# Shaping a minibinder against a bacterial four-helix bundle

The target, a bacterial four-helix bundle protein: MYRFALEIIRFIDELPKGKTTETIDNQPLRSSTSIGANIVEANSVSSKKGFINFFNYALKSANETKFWLGLLRDSGKADKDGSNNLLRETTEIANILASSILTLKGKK

The starting design, an 89-residue minibinder: MSEKERLKKAYAAIGGFLALRVLKKLYKKDEKLAEQFLEVPVKYRGNLDKQYEVIEKLIKDHKGFSEEEKEELIDQLKIAIDLMKKALQ

Backbone model:
Amino acid sequence: MYRFALEIIRFIDELPKGKTTETIDNQPLRSSTSIGANIVEANSVSSKKGFINFFNYALKSANETKFWLGLLRDSGKADKDGSNNLLRETTEIANILASSILTLKGKK
Amino acid sequence: MSEKERLKKAYAAIGGFLALRVLKKLYKKDEKLAEQFLEVPVKYRGNLDKQYEVIEKLIKDHKGFSEEEKEELIDQLKIAIDLMKKALQ
């Protein structure tokens, strides 16, 4: 089983309870799960261009996840070490998606 | 959202992440191997069994992995394919 999704869930579960936390908590979970969902959806399209578009959607979701994790870290709502570990992993995912898109487009 | 639809979303999220994890490991070992991997789902879109077969052979034939690494990657690939199939049902 992939630990990244589990690490996001544990990170969210450890957040302090409060109005701001309740508003933002689910955003990194939603955006991070969208990464994987877009990769699966790429198999439902009829063209290479459509396949690449879903990889672009996955990359957008990865960058959104970085935004939400950074916001939680910088607002003081979340543990800095945990946030930075997840940010590092999310950045690796984003880099892989970006490299993959260039390869699929023939621009490597 | 129905319980069945929630399960399909979970399968998609986990299955897609496992596929990206396999791809990450391939990039770290040999960028050319990762590029070969990427061509497979493009060529065999909608045929996950064929994707598994072809990628499994790419991994098994690669000289840079130990037998333990090959077994681990192939197990992770199988789980990813099975979850993606469940997500797409």

The site is mostly helical and includes nonpolar target residues such as Ile39, Val40, Phe51, Phe55 and Ile96, along with polar ones such as Asn43 and Ser100. The binder meets it with four helices and the loop after helix 2. All structures and binding effects described here are computed, not measured.

Every replacement is made in the binder. Each variant is built from, and compared with, the best design so far, called the template.

## The contact faces of binder helices 1 and 2

What does histidine in place of Leu38, in helix 2, do? The predicted effect is strongly negative. Leucine rests against the target's Phe55, Ser100 and Thr103, whereas the variant cannot be placed on the target with confidence. A polar ring probably suits this partly nonpolar patch poorly.

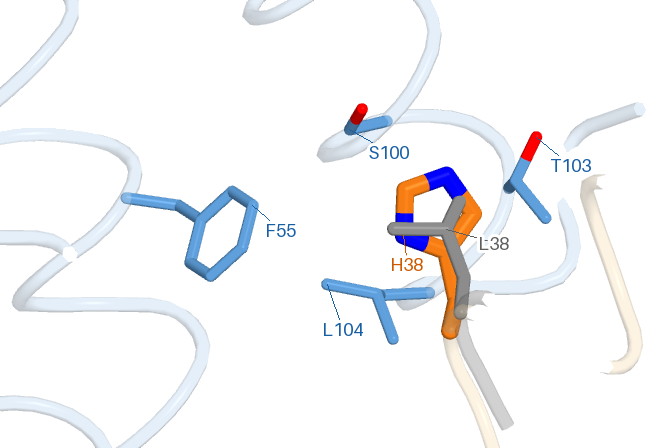
Histidine (orange) in place of the binder's Leu38 (gray), with target residues Phe55, Ser100, Thr103 and Leu104 in blue. Dashes in these pictures mark polar contacts in a single prediction; only those that persist from model to model count as bonds in the text.

How does histidine fare in place of Leu20, in helix 1? The calculation strongly disfavors it. Leucine lies against the target's Ile39, and without it no reliable pose emerges. Burying histidine's nitrogens against a hydrocarbon side chain is likely to be costly.

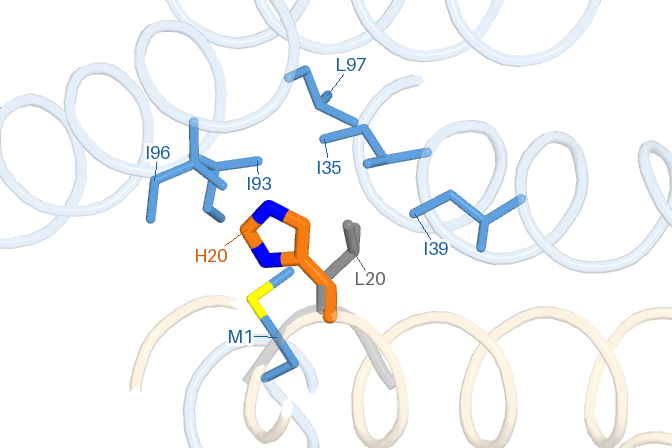
Histidine in place of Leu20, with target residues including Ile35, Ile39, Ile93 and Leu97.

What about alanine in place of Leu38? It is predicted to destabilize the complex greatly, again leaving the binder's position uncertain. Alanine is nonpolar but presumably too short to cover the target's Phe55. Taken with the histidine variant, this suggests a need for both bulk and nonpolar character.

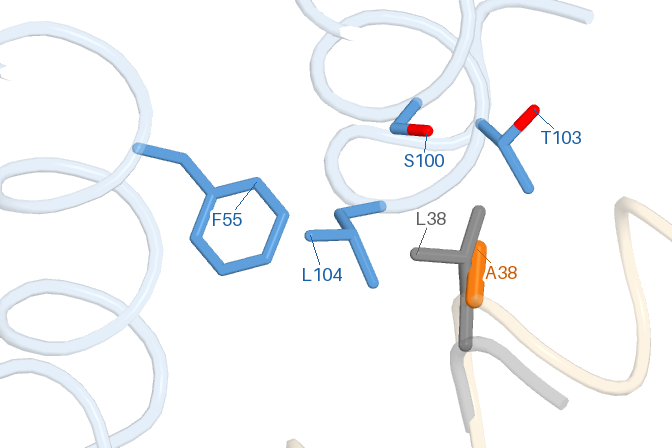
Alanine in place of Leu38, with the target's Phe55, Ser100, Thr103 and Leu104.

What follows from lysine in place of Leu20 together with tyrosine in place of Arg21? The predicted effect is sharply negative, with no dependable model of the complex. Arg21 has no steady contact to lose, so a charge beside the target's Ile39 is the natural suspect, though the two replacements are not separated.

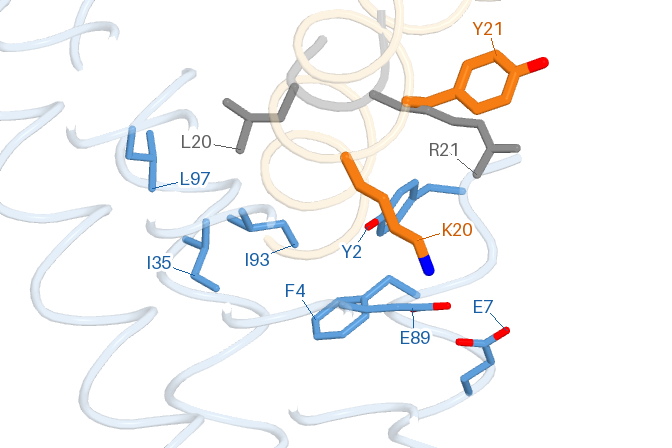
Lysine and tyrosine in place of Leu20 and Arg21, laid onto the template's pose, with target residues including Ile35, Glu89, Ile93 and Leu97.

And alanine alone in place of Leu20? This is heavily disfavored by the calculation, which settles on no clear pose. Alanine adds no polarity, so the likely cause is the space left unfilled next to the target's Ile39.

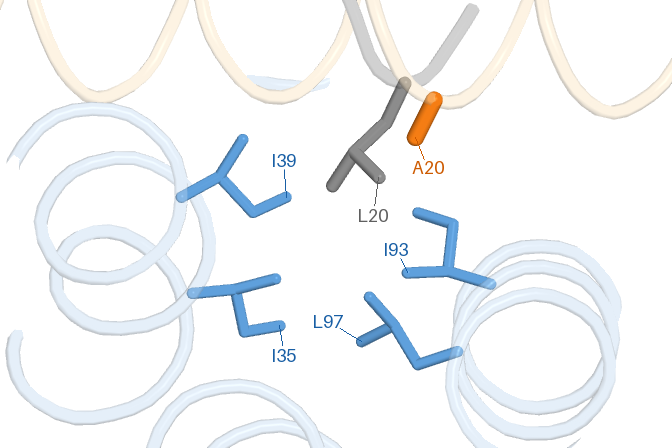
Alanine in place of Leu20, with the target's Ile35, Ile39, Ile93 and Leu97.

## Around the perimeter of the site

What happens with proline in place of Leu88, at the end of helix 4? Predicted binding is essentially unchanged, and the template stays. The contact with the target's Val40 disappears, while helix 1 trades some contacts for others, with Leu20 reaching the target's Ile93 and Leu97. So near the chain's end, proline probably has little helix to disrupt.

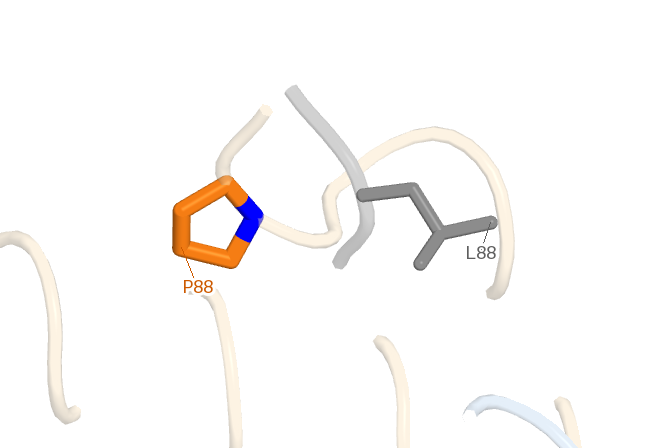
Proline in place of Leu88, with the old binder laid onto the new pose and no target residue near enough to draw.

How does the complex respond to alanine in place of Tyr27, in helix 1? The predicted effect is negative. Tyrosine leans on the target's Ile96 and Ser99 and hydrogen-bonds to both the backbone and side chain of Ser100. Alanine keeps none of this, which suggests the value of a polar-tipped ring where nonpolar and polar surface meet.

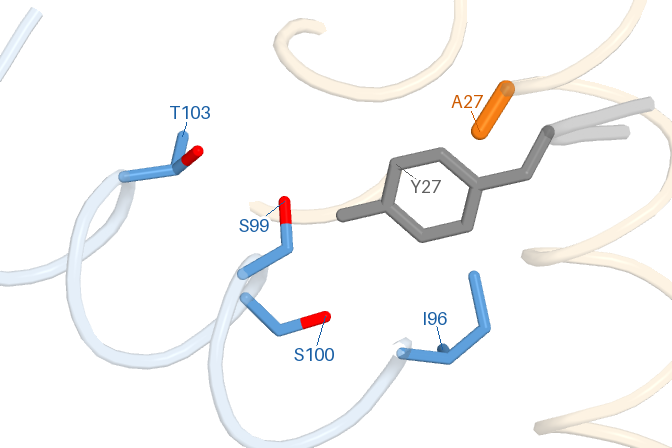
Alanine in place of Tyr27, with the target's Ile96, Ser99, Ser100 and Thr103.

What does tyrosine do in place of Arg45, in the loop? The calculation disfavors it. Arginine hydrogen-bonds to the backbone of the target's Ser46 and touches Ser47 and Phe51, while tyrosine merely rests on the target's Val45 and Ser46. A flexible hydrogen-bond donor may follow this target loop better than a rigid ring.

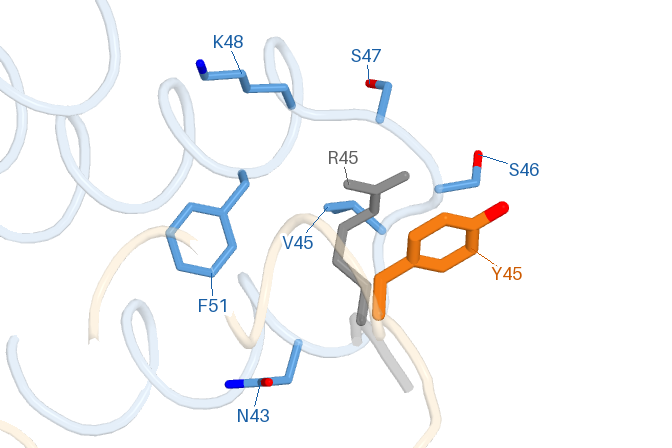
Tyrosine in place of Arg45, with the target's Asn43, Val45, Ser46, Ser47 and Phe51.

What of histidine in place of Glu35, in helix 2? The predicted effect is about neutral, and the replacement is not kept. Glutamate touches the target's Thr103 and forms a salt bridge with Lys108. Histidine gives up the bridge but hydrogen-bonds to Thr103. The new bond may compensate, or a bridge to the target's terminal residue may be worth little.

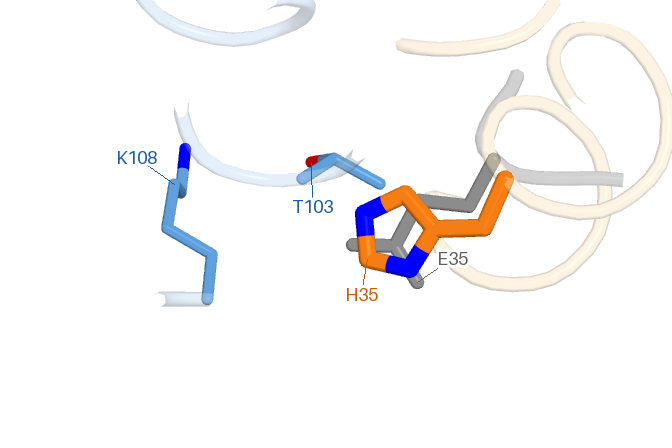
Histidine in place of Glu35, with the target's Thr103 and Lys108.

How does methionine in place of Leu23, in helix 1, fare alongside serine in place of Leu48, in helix 3? The pair is predicted to destabilize the complex. Position 23 switches from the target's Ile96 to Phe55, and position 48 loses a faint contact with the target's Asn43. Among other shifts, the binder's Gln51 no longer hydrogen-bonds to Asn43. Either replacement could be responsible.

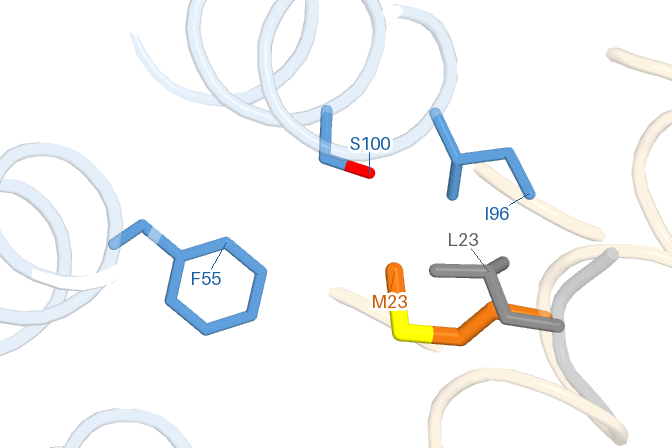
Methionine in place of Leu23, with the target's Phe55, Ile96 and Ser100.

## Along the target helix from Thr33 to Ser44

What comes of glycine in place of Ala13, in helix 1? The predicted effect is positive, and this variant becomes the template. Alanine presses on the target's Thr33, whereas glycine only grazes Thr33, Gly36 and Ala37. Although the binder's Phe17 loses some contacts, Leu20 now reaches the target's Ile93 and Leu97, and Arg21 forms a salt bridge with the target's Glu89. Glycine usually weakens a helix, but removing a methyl group here may let helix 1 seat better.

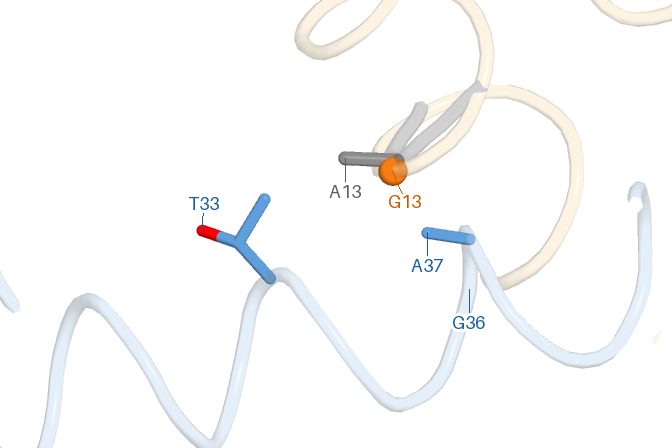
Glycine in place of Ala13, with the target's Thr33, Gly36 and Ala37.

How does arginine do in place of Gln51, in helix 3? It is strongly disfavored by the calculation. Glutamine makes a hydrogen bond to the target's Asn43; arginine keeps that bond, adds one to the backbone and packs against the residue too. Elsewhere, however, Leu20 loses the target's Ile93 and Arg21 loses its salt bridge. The longer side chain may buy local contacts at the expense of the overall fit.

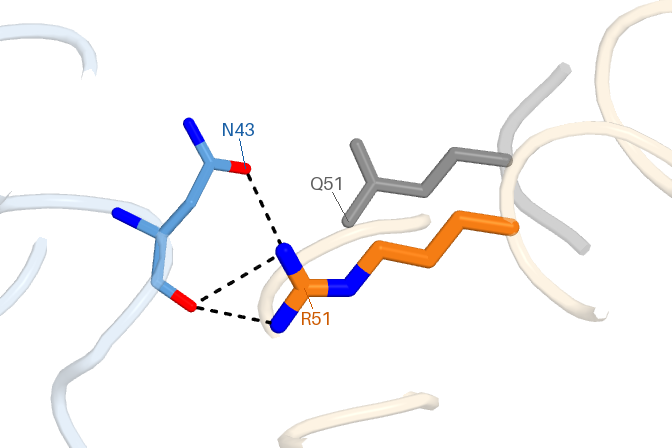
Arginine in place of Gln51, with the target's Asn43.

And arginine in place of Leu88? The predicted effect is strongly negative. Contact with the target's Val40 gives way to a hydrogen bond with the backbone of Asn43. Since proline also loses Val40 at no evident cost, arginine's charge or length is the likelier problem, though the contacts do not show why.

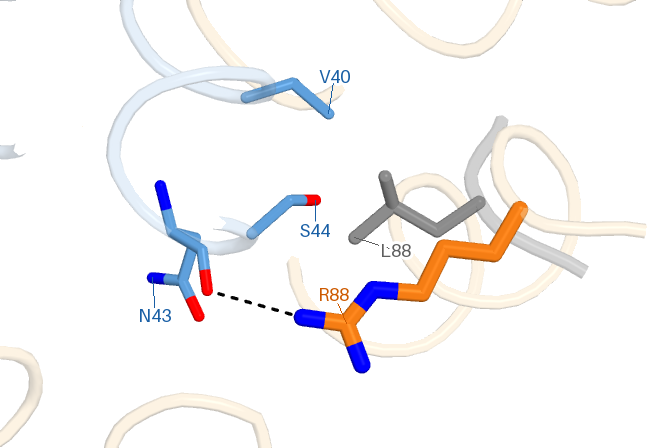
Arginine in place of Leu88, with the target's Val40, Asn43 and Ser44.

## Across the target's Ile93 and Phe51 patches

What does isoleucine in place of Val42, in helix 2, bring? The calculation disfavors it. Both side chains sit against the target's Lys48 and Phe51, so the extra carbon finds no new partner. The contacts do not account for the decline.

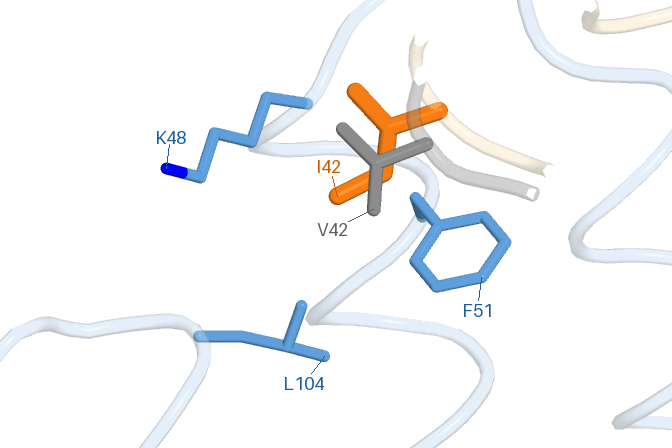
Isoleucine in place of Val42, with the target's Lys48, Phe51 and Leu104.

How about isoleucine in place of Leu20? It is predicted to destabilize the complex. It touches the target's Ile39, Ile93 and Leu97 just as leucine does, but Arg21 loses its salt bridge and Tyr27 loses a hydrogen bond to the target's Ser100. Branching nearer the backbone may nudge helix 1, implying that shape matters here as well as size and polarity.

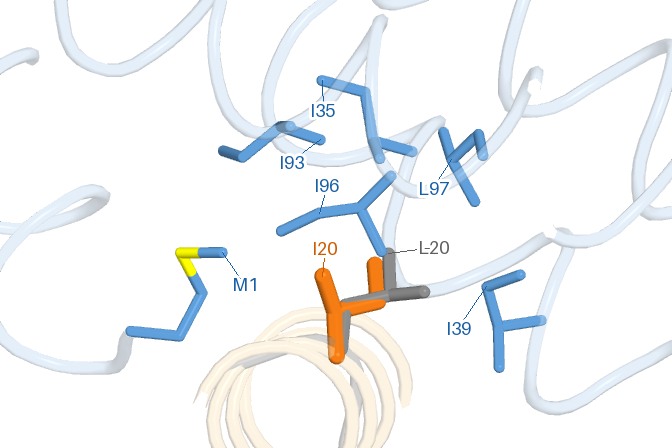
Isoleucine in place of Leu20, with target residues including Ile39, Ile93, Ile96 and Leu97.

What is the result of tryptophan in place of Val42? The calculation favors it, and it joins Gly13 in the template. Tryptophan keeps the target's Lys48 and Phe51 and extends to Ser47. The binder's Gly46 gains a hydrogen bond to the target's Asn43, while Arg45 lets go of the target's Ser46 and Ser47. A broad, flat ring may cover this surface in a way that isoleucine's modest extra bulk cannot.

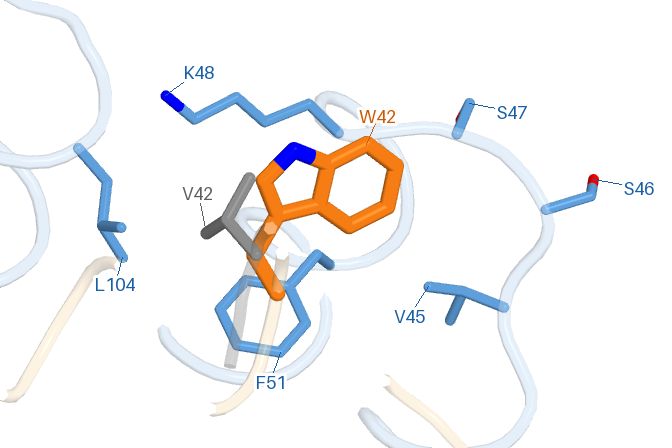
Tryptophan in place of Val42, with target residues including Ser47, Lys48, Phe51 and Leu104.

What happens with alanine in place of Pro41, in helix 2, plus leucine in place of Val54, in helix 3? Together they are predicted to stabilize the complex, and both are kept. Alanine only brushes the target's Phe51, which proline packs against, and position 54 has no steady target contact before or after. Arg45 gains a hydrogen bond to the backbone of the target's Val45. Both new residues are better helix formers, so the benefit may arise within the binder, but neither can be credited alone.

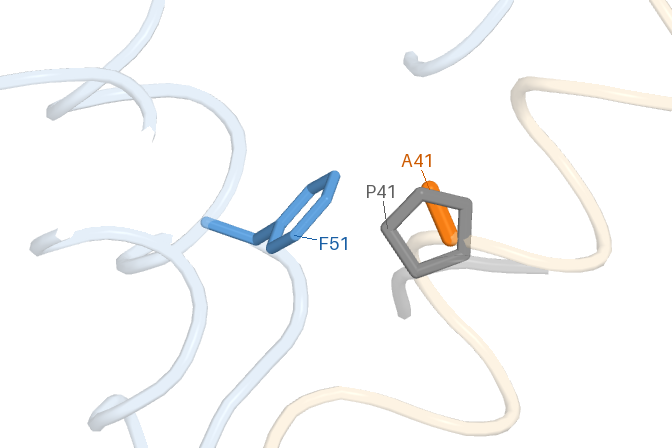
Alanine in place of Pro41, with the target's Phe51.

## The assembled interface

The best design carries Gly13, Ala41, Trp42 and Leu54. Its modelled interface is confident, and the calculation favors it over the starting design by a wide margin.

Its sequence: MSEKERLKKAYAGIGGFLALRVLKKLYKKDEKLAEQFLEVAWKYRGNLDKQYELIEKLIKDHKGFSEEEKEELIDQLKIAIDLMKKALQ

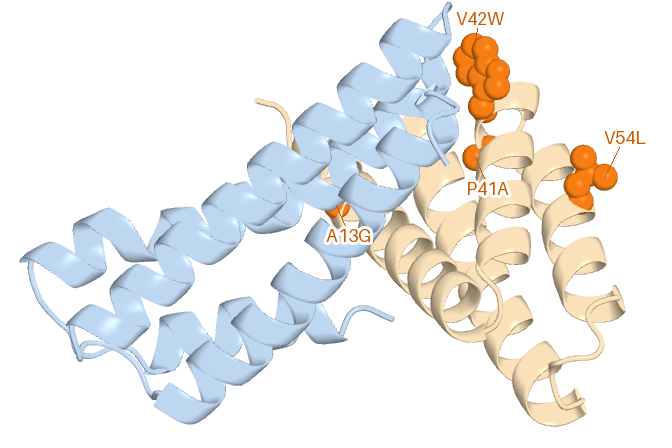
The whole final complex, with the target in pale blue, the binder in pale orange and side chains that differ from the start as orange spheres.

The predictions favor two leucine anchors on the binder: position 20 against the target's Ile39, Ile93 and Leu97, and position 38 against its Phe55, Ser100 and Thr103. They also favor tyrosine at 27 beside the target's Ile96 and Ser100, tryptophan at 42 over its Lys48 and Phe51, and glycine at 13 facing its Thr33 to Ala37. Around the target's Asn43 and the adjoining loop, the preferred polar partners are glutamine at binder position 51 and arginine at 45. Alanine at 41 and leucine at 54 are supported only as a pair.

The calculation tolerates histidine at binder position 35 and proline at 88. It argues against small or polar side chains at either anchor, isoleucine at 20 or 42, and arginine at 51 or 88, even where a replacement adds a hydrogen bond.